# Antibody mutations at the KH-like domain of Der

The surface covered by this antibody Fv combined a charged helix, a basic loop and strands bearing aromatic side chains. It belonged to the KH-like domain of the GTPase Der from Solidesulfovibrio magneticus. All structures and binding effects were computed, and none was tested experimentally.

Target sequence: IRIGTGELNRAMRASLDKHQPPLVNGRRAKFYYLTQAADAPPTFVFFVSDTERVRDSYIKYLENSLRKLFGIATAPVKVVCRASH

Starting antibody: VH: EVQLVESGGGLVQPGGSLRLSCVASGLTFSNADLSWVRQAPGKGLEWVSAIDWDDDDTYYSDSVKGRFTISRDSSMNTLYLQMDSLRVEDTAVYFCARPHGVYYGGKYTPTLGLGYWGQGTLVTVSS VL: QSVVTQPPSVSAAPGQKVTISCSGGSFNIGIFPVSWYQQLPGTAPKLLIYDNDQRPSGIPDRFSGSKSGTSATLDITGLQTGDEADYYCGTKDSSFTRTVFGGGTKLTVL

Co-folded model of the target and the binder:
């Protein structure tokens, strides 16, 4: 499946609004942008302020949100977070 | 309808200071990152600064970092740019801008494209 | 030097098509969406294209955008004399938080 970048980012913004990232050491990770880097398996790359504030449970929430919104029931999905260098 | 109006420009000597304001009407600033973009006479667009709508984190171009301070007052729908230690190369028309947005699930969702611009305010730094 | 580059000028006759390019790298255009702006003389920029290929309401479909790899293009068909303007591409840089603009392209309609 290939999802348009605009749809992905609207879905990400909606998911962040519904359930914001948790506080980690007094701050929340910022999610700047989302892309789909590959089709097989669908690979989603989140561009974030820092990866140490992104908990595995929150990434699971985002993955589950994408699956629900775009109908990706059981297929493998890869989720990657990248921070600026 | 959305309107952005800049003010506070003028003539200033090198080393001086100015404070620019941008007042929004017709739409609040409350869910969109706000930006200052400048254009020197006869030159292209240069991004200057932005402020995050959610937590007021600030970002600056390298050319202004440490000299300019962006801030906002959401209760007054106003964006500010405090410009200190001004240099001749800061001479430009300064625009405020905000993202184009679309409604998604009944909520306004900003894009990365700057959809709303003021008409600009001229800052001239000259001896 | 701008991190993304555009040709300084392009020209064509009324009714014809022009293509304006925006070339960058893997950590700007290669990741982030491209926007295009029109600036008529003496006016503020106006958004023509966001998210690589989307038009805001009120922008005619003779303006179209696309992105491939680290390059983006703006196509303008059915050129009109009112299209004479400067055109800028914009995207994010490798910091993820800073906007970068191309140097601008002057369109002349001959």
């Amino acid at each position: 499946i290939r999802i348009g970048t605009g749809e992905l980012n609207r879905a990400m913004r909606a998911s962040l609004d519904k359930h914001q990232p948790p506080l980690v050491n007094g701050r929340r990770a910022k999610f700047y942008y989302l892309t789909q880097a590959a089709d097989a398996p669908p690979t989603f790359v989140f561009f974030v302020s820092d990866t140490e504030r992104v908990r595995d449970s929150y990434i699971k929430y985002l993955e589950n949100s994408l699956r629900k919104l775009f109908g990706i029931a059981t297929a493998p999905v890869k989720v990657v977070c990248r921070a600026s260098h | 309808e959305v309107q952005l109006v800049e003010s506070g420009g003028g003539l200033v000597q090198p080393g001086g200071s100015l404070r620019l304001s941008c007042v929004a009407s017709g739409l609040t600033f409350s869910n969109a990152d706000l930006s200052w973009v400048r254009q020197a006479p006869g030159k292209g667009l240069e991004w200057v600064s932005a402020i995050d709508w959610d937590d007021d984190d600030t970002y600056y171009s390298d050319s202004v970092k440490g000299r300019f301070t962006i801030s906002r007052d959401s209760s007054m729908n106003t964006l500010y740019l405090q410009m200190d230690s001004l240099r001749v190369e800061d001479t430009a028309v300064y625009f405020c801008a905000r993202p184009h947005g679309v409604y998604y699930g009944g909520k306004y969702t900003p894009t990365l494209g700057l959809g709303y611009w003021g008409q600009g305010t001229l800052v001239t730094v000259s001896s | 030097q701008s991190v993304v580059t555009q040709p300084p000028s392009v020209s064509a006759a009324p009714g014809q098509k022009v293509t304006i390019s925006c070339s960058g790298g893997s950590f700007n255009i290669g990741i982030f969406p491209v926007s295009w702006y029109q600036q008529l003389p003496g006016t503020a920029p106006k958004l023509l294209i966001y998210d690589n290929d989307q038009r805001p309401s009120g922008i005619p479909d003779r303006f179209s955008g696309s992105k491939s790899g680290t390059s983006a293009t703006l196509d303008i068909t059915g050129l009109q004399t009112g299209d004479e303007a400067d055109y800028y591409c914009g995207t994010k840089d490798s910091s993820f938080t800073r906007t970068v603009f191309g140097g601008g392209t002057k369109l002349t309609v001959l």

Numbering is sequential along each chain. H: and L: mark the heavy and light chains, and unprefixed residues are the target's. Each candidate was built on and compared with the baseline, the best design up to that point.

## 1. H:Y104R

In CDR-H3, H:Y104 lay against helix residues R10, A11 and A14. Once H:Y104R was introduced, the predicted interaction weakened. No reliable binding mode emerged, but arginine beside R10 may have been repelled in the starting arrangement.

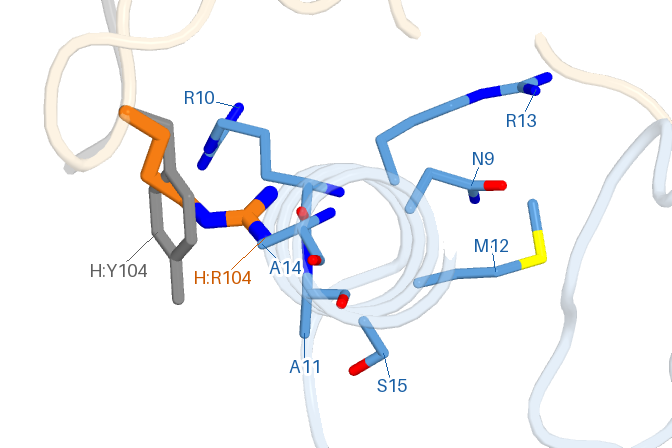
H:Y104R overlaid on the baseline pose near R10, A11 and A14, with the old side chain gray, the new one orange and the target blue. These views use one predicted model apiece and draw its polar contacts as dashes; some don't hold up in repeat predictions, and the text doesn't count them.

## 2. H:D57N, H:Y59T, L:S94G

In CDR-H2, H:D57 formed salt bridges with R27 and K30, and H:Y59 hydrogen-bonded to K30. L:S94, in CDR-L3, grazed S84 and H85. For this trio, predicted binding was lower. The antibody's placement was uncertain; losing charge and reach beside the basic loop possibly contributed.

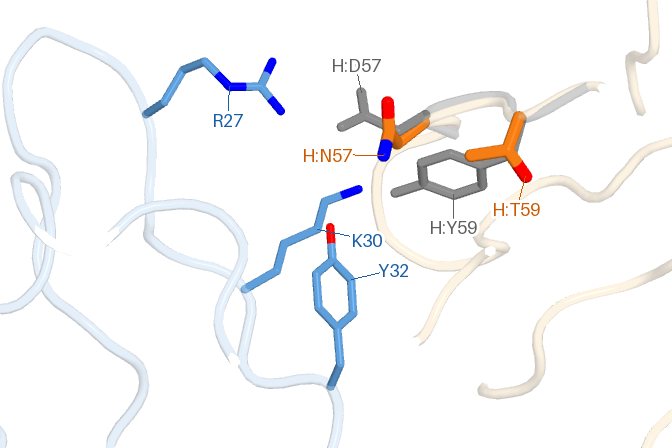
H:D57N and H:Y59T overlaid on the baseline pose beside R27, K30 and Y32.

## 3. H:D52E, L:I31R, L:P33Q

H:D52 paired with K30, while in CDR-L1, L:I31 touched F47 and L:P33 touched Y33. Predicted affinity was compromised. Without a dependable structure, one could only suspect that polar replacements suited these aromatics poorly.

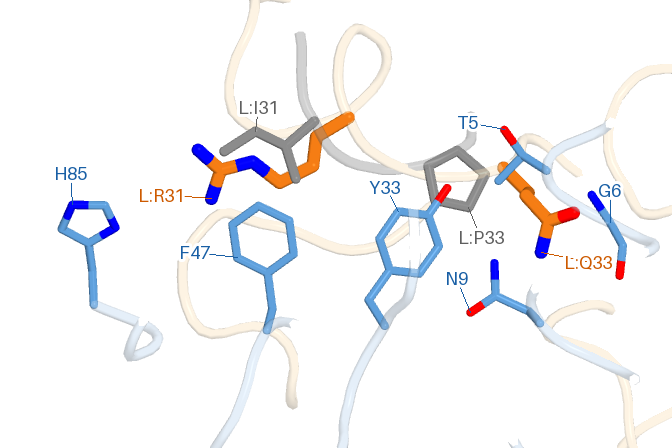
L:P33Q and L:I31R with Y33, F47 and neighboring residues.

## 4. H:L112E, L:I31Y, L:D51G

H:L112, in CDR-H3, rested on Y33 and L:I31 on F47, while L:D51, in CDR-L2, skimmed G6 and R10. With these mutations, the modeled interaction weakened. The complex was unresolved, so the loss could not be assigned to any one of them.

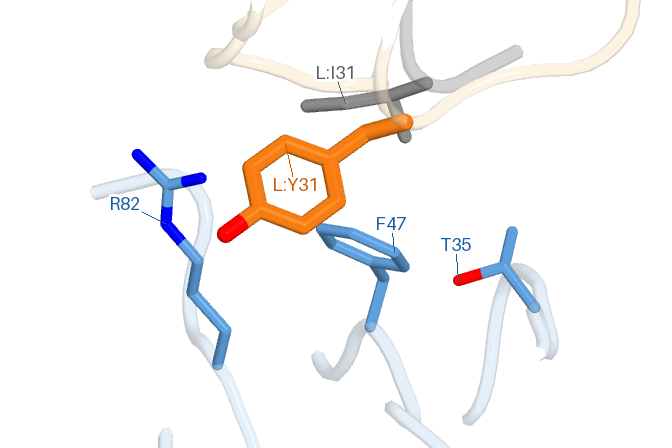
L:I31Y beside T35, F47 and R82.

## 5. H:L112R

This mutation replaced only the leucine against Y33. For H:L112R, expected binding was lower. No trustworthy contacts were available, though a long cation may have fitted badly near Y33 and R13.

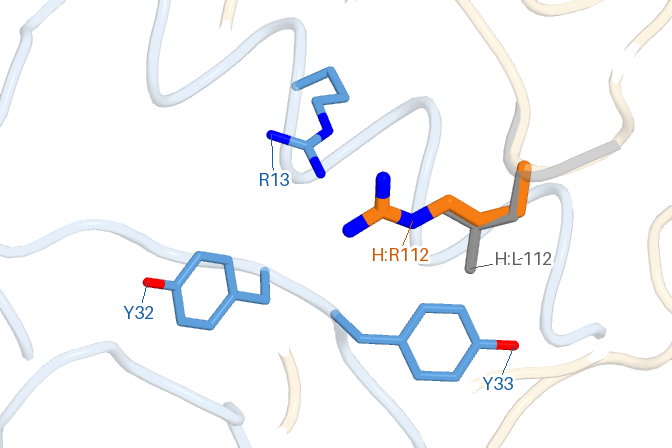
H:L112R overlaid on the baseline pose near R13, Y32 and Y33.

## 6. H:L112F, L:I31R, L:S94D

The original residues touched Y33, F47 and, faintly, S84 and H85, respectively. Computed affinity was compromised. Docking remained ambiguous, and the accompanying charges prevented a verdict on phenylalanine at H:112.

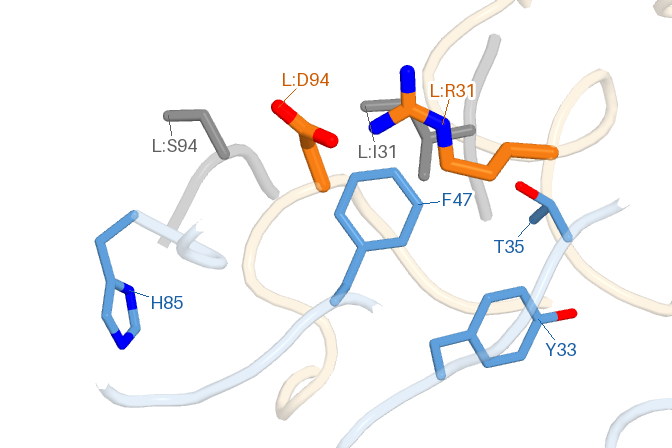
L:I31R and L:S94D with Y33, T35, F47 and H85.

## 7. L:F32W

L:F32, in CDR-L1, packed against Y33. Once it became tryptophan, the predicted interaction weakened. The model settled on no clear arrangement; perhaps the larger ring lacked room.

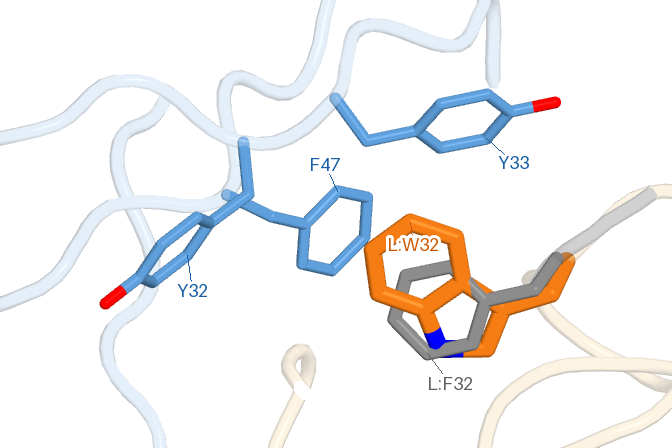
L:F32W beside Y32, Y33 and F47.

## 8. H:Y104G, H:K107W, L:I31R

H:Y104 covered part of the helix, its CDR-H3 neighbor H:K107 formed a salt bridge with D17, and L:I31 met F47. For this combination, modeled binding was lower. No credible complex showed why, although three existing contacts had been disturbed at once.

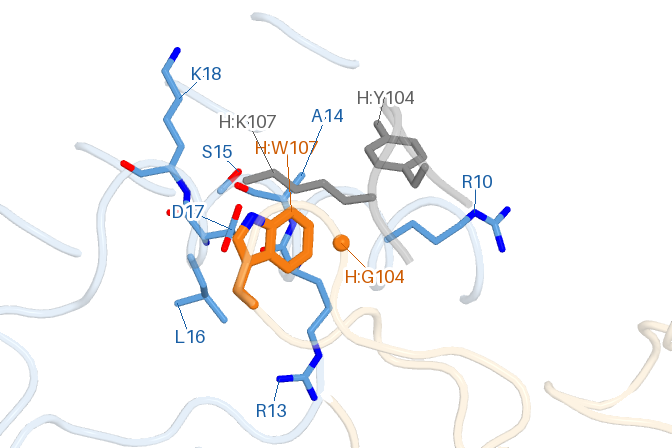
H:K107W and H:Y104G overlaid on the baseline pose along R10, A14 and D17.

## 9. L:I31F

L:I31 had contacted only F47. Predicted affinity for L:I31F was greatly improved, and this candidate became the baseline.

The phenylalanine packed against Y33, T35 and F47, and its backbone hydrogen-bonded to Y33. A flat, nonpolar ring probably covered these strands better than isoleucine. Tyrosine had appeared in a losing candidate, but alongside other mutations.

The heavy chain adjusted too. It gained an H:D54 salt bridge to K30 and hydrogen bonds from H:Y104 to E7 and the H:N31 backbone to R13. It lost the H:Y59 bond to K30, and the contacts of H:Y104 with A14 and H:L112 with Y33.

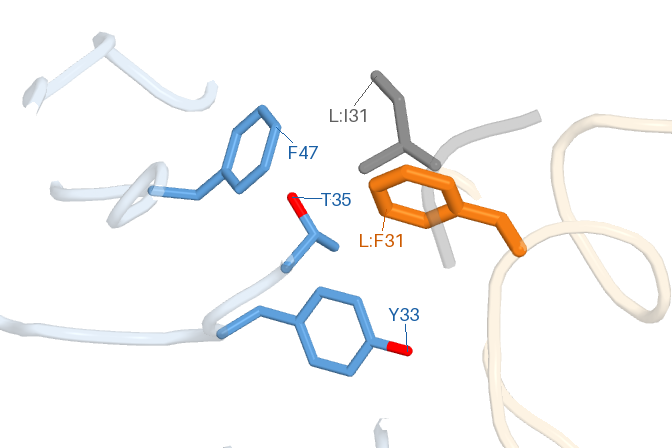
L:I31F with Y33, T35 and F47.

## 10. H:W53Y, H:D55S, L:F96I

In CDR-H2, H:W53 leaned on R13 and H:D55 paired with K30. L:F96, in CDR-L3, touched Y32, Y33, F47 and S84. With these three replaced, the predicted interaction weakened sharply. The binding geometry was indeterminate, but removing a ring from the aromatic patch was one plausible cause.

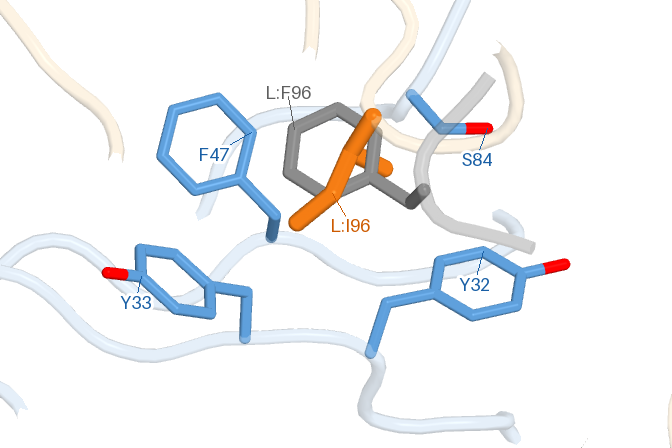
L:F96I among Y32, Y33, F47 and S84.

## 11. H:D55F, H:K107W, L:P33L

H:D55 and H:K107 formed salt bridges with K30 and D17, respectively, and L:P33 touched T5 and Y33. For this set, computed binding was higher, and all three mutations entered the baseline.

H:F55 lay against L23, R27 and R28, and H:W107 against A14, D17 and K18. L:L33 reached T5, G6, N9 and Y33, with a backbone hydrogen bond to Y33; unlike proline, leucine has an amide hydrogen to donate. Elsewhere, H:Y104 regained A14 and L:Q54 met R10, while H:N31 lost its bond to R13. Broader packing apparently outweighed the two salt bridges, though no single mutation could be credited.

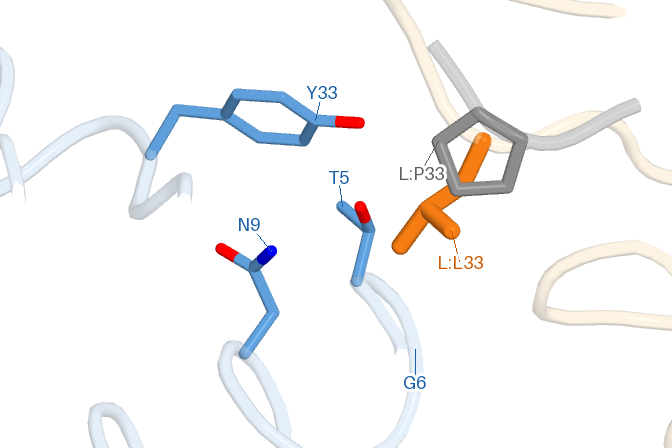
L:P33L with T5, G6, N9 and Y33.

## 12. H:Y103G, H:Y104R, H:L112I

H:Y103 had no persistent contact. H:Y104 hydrogen-bonded to E7 and packed against E7, R10, A11, A14 and L69, while H:L112 again touched Y33. Predicted affinity was improved, and the trio was carried forward.

The antibody shifted. H:R104 packed against D17 and bonded to it through its backbone, H:G103 brushed D17, and H:I112 met R13. H:W107 exchanged A14 and K18 for L16, and H:T109 left R13. H:Y104R alone had lowered predicted binding in candidate 1, so its effect seemed to depend on context. Glycine may have let the loop carry arginine toward the acidic D17.

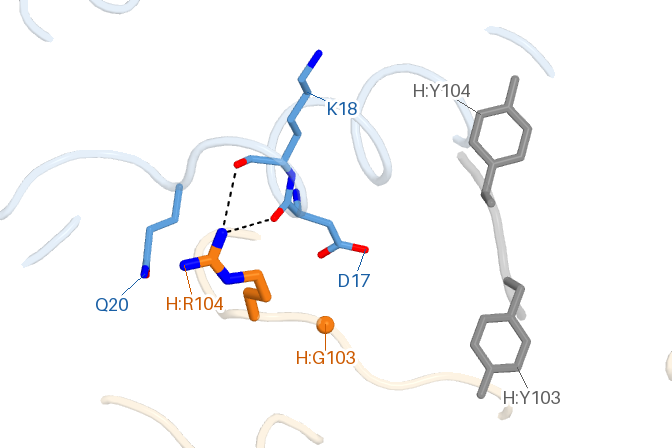
H:Y104R and H:Y103G near D17, K18 and Q20, with the previous binder overlaid on the new pose.

## 13. H:D52E, H:R104D, L:L33Q

H:D52 paired with K30, H:R104 engaged D17, and L:L33 contacted T5, G6, N9 and Y33. Once these mutations were introduced, the modeled interaction weakened greatly.

H:E52 kept the salt bridge and added a hydrogen bond to Y32, but H:D104 scarcely reached D17, plausibly because like charges repel. L:Q33 kept its backbone bond to Y33 and bonded to the G6 backbone, yet packed only against T5. H:F55 also lost L23, and L:T97 lost Y32. The added hydrogen bonds apparently did not make up for the lost contacts.

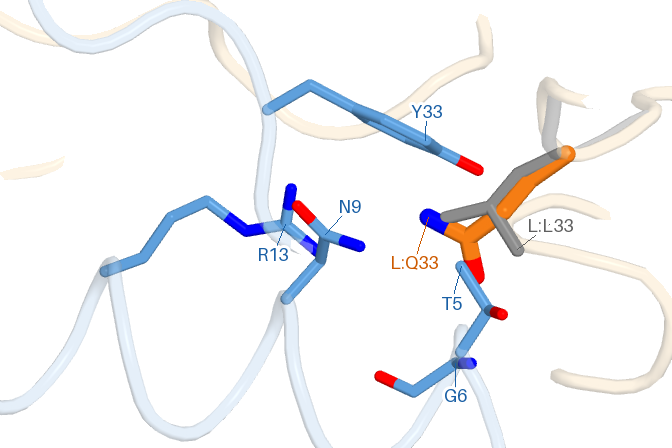
L:L33Q with T5, G6, N9, R13 and Y33.

## 14. H:F55Q, H:D57Y, L:F31W

H:F55 covered L23, R27 and R28, H:D57 paired with R27, and L:F31 spanned Y33, T35 and F47. For this candidate, predicted binding was much lower.

The antibody moved, leaving H:Q55 with only glancing loop contacts, while H:Y57 reached S49, D50 and H85. L:W31 kept T35 and F47 but left Y33, its backbone bond switching to T35. Despite some gains elsewhere, the H:R104 bond to D17 and the H:I112 contact with R13 disappeared. The larger ring, the weakened hold on the basic loop, or both may have displaced the interface.

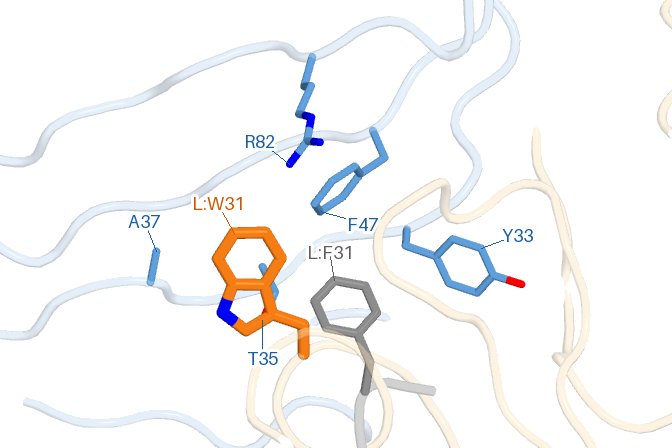
L:F31W with Y33, T35, F47 and nearby residues.

## 15. H:G103R

H:G103 lay at the fringe of D17. Expected affinity for H:G103R was severely compromised, despite that nearby acid. No convincing pose was found. Since tyrosine here had also belonged to a weaker design, the rearranged loop may have needed glycine's smallness or flexibility.

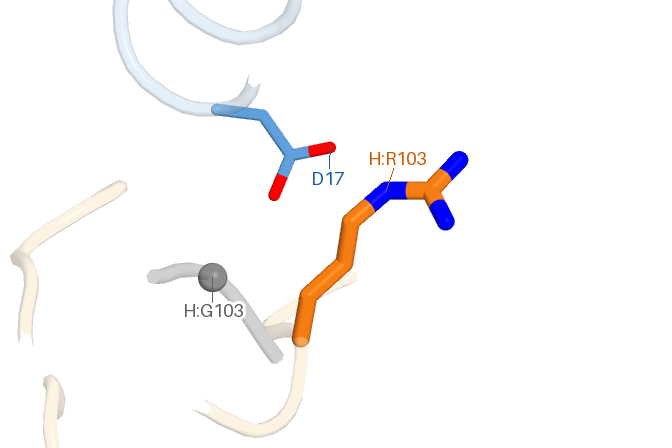
H:G103R beside D17.

## 16. L:F96W

L:F96 sat among Y32, Y33, F47 and S84. Once L:F96W was introduced, the predicted interaction weakened markedly.

Tryptophan kept all four partners and added a hydrogen bond to S84, while CDR-H3 gained contacts with L16, P21 and F31. However, L:F32 lost Y33, H:F55 lost L23, and H:D52 no longer packed against K30. The extra bulk may have unsettled the fit, but the contacts did not explain so large a drop.

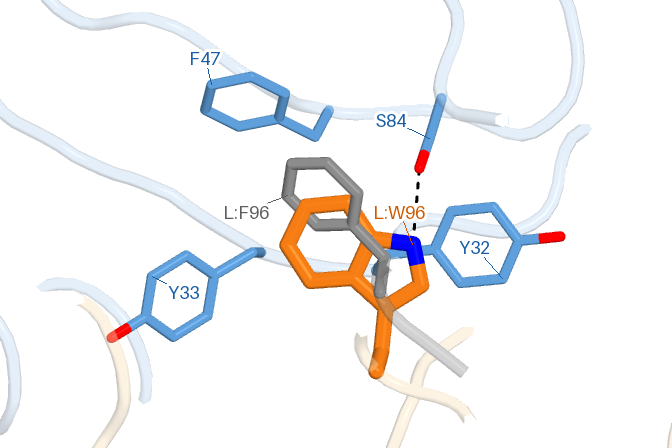
L:F96W among Y32, Y33, F47 and S84.

## What the predictions favored

Candidate 12 was the best overall, with a confidently modeled interface and far stronger predicted binding than the start. It carried H:D55F, H:Y103G, H:Y104R, H:K107W, H:L112I, L:I31F and L:P33L.

Final antibody: VH: EVQLVESGGGLVQPGGSLRLSCVASGLTFSNADLSWVRQAPGKGLEWVSAIDWDFDDTYYSDSVKGRFTISRDSSMNTLYLQMDSLRVEDTAVYFCARPHGVGRGGWYTPTIGLGYWGQGTLVTVSS VL: QSVVTQPPSVSAAPGQKVTISCSGGSFNIGFFLVSWYQQLPGTAPKLLIYDNDQRPSGIPDRFSGSKSGTSATLDITGLQTGDEADYYCGTKDSSFTRTVFGGGTKLTVL

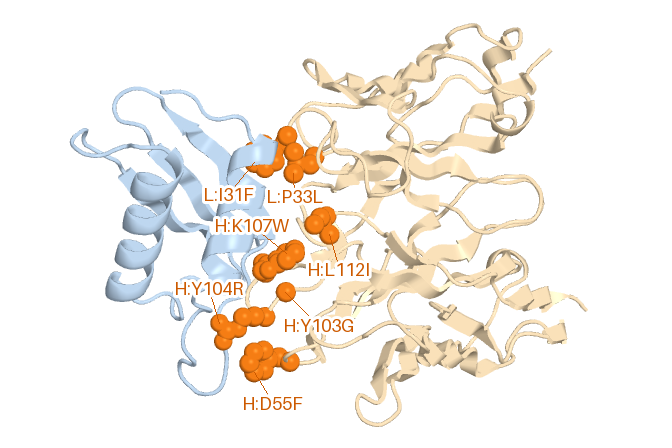
The final complex, with the target pale blue, the binder pale orange and the mutated side chains as orange spheres.

On the strands around Y32, Y33 and F47, the predictions favored phenylalanines at L:31, L:32 and L:96, with L:I31F the only gain isolated to one mutation. Leucine at L:33 linked this patch to the helix.

At the basic loop, the favored design placed acids at H:33, H:52 and H:57 against K30 and R27, and phenylalanine at H:55 against L23. Along the helix, it used glycine at H:103, arginine at H:104 and tryptophan at H:107 near D17, with isoleucine at H:112 and aspartate at L:51 meeting R13. The backbones of H:G106 and H:Y108 also bonded to that of F31. Several of these preferences were seen only in combination.

The predictions argued against tryptophan at L:32 or L:96 and arginine at H:103 or H:112. Less certainly, they disfavored arginine or tryptophan at L:31, glutamine at L:33 and an acid at H:104 facing D17.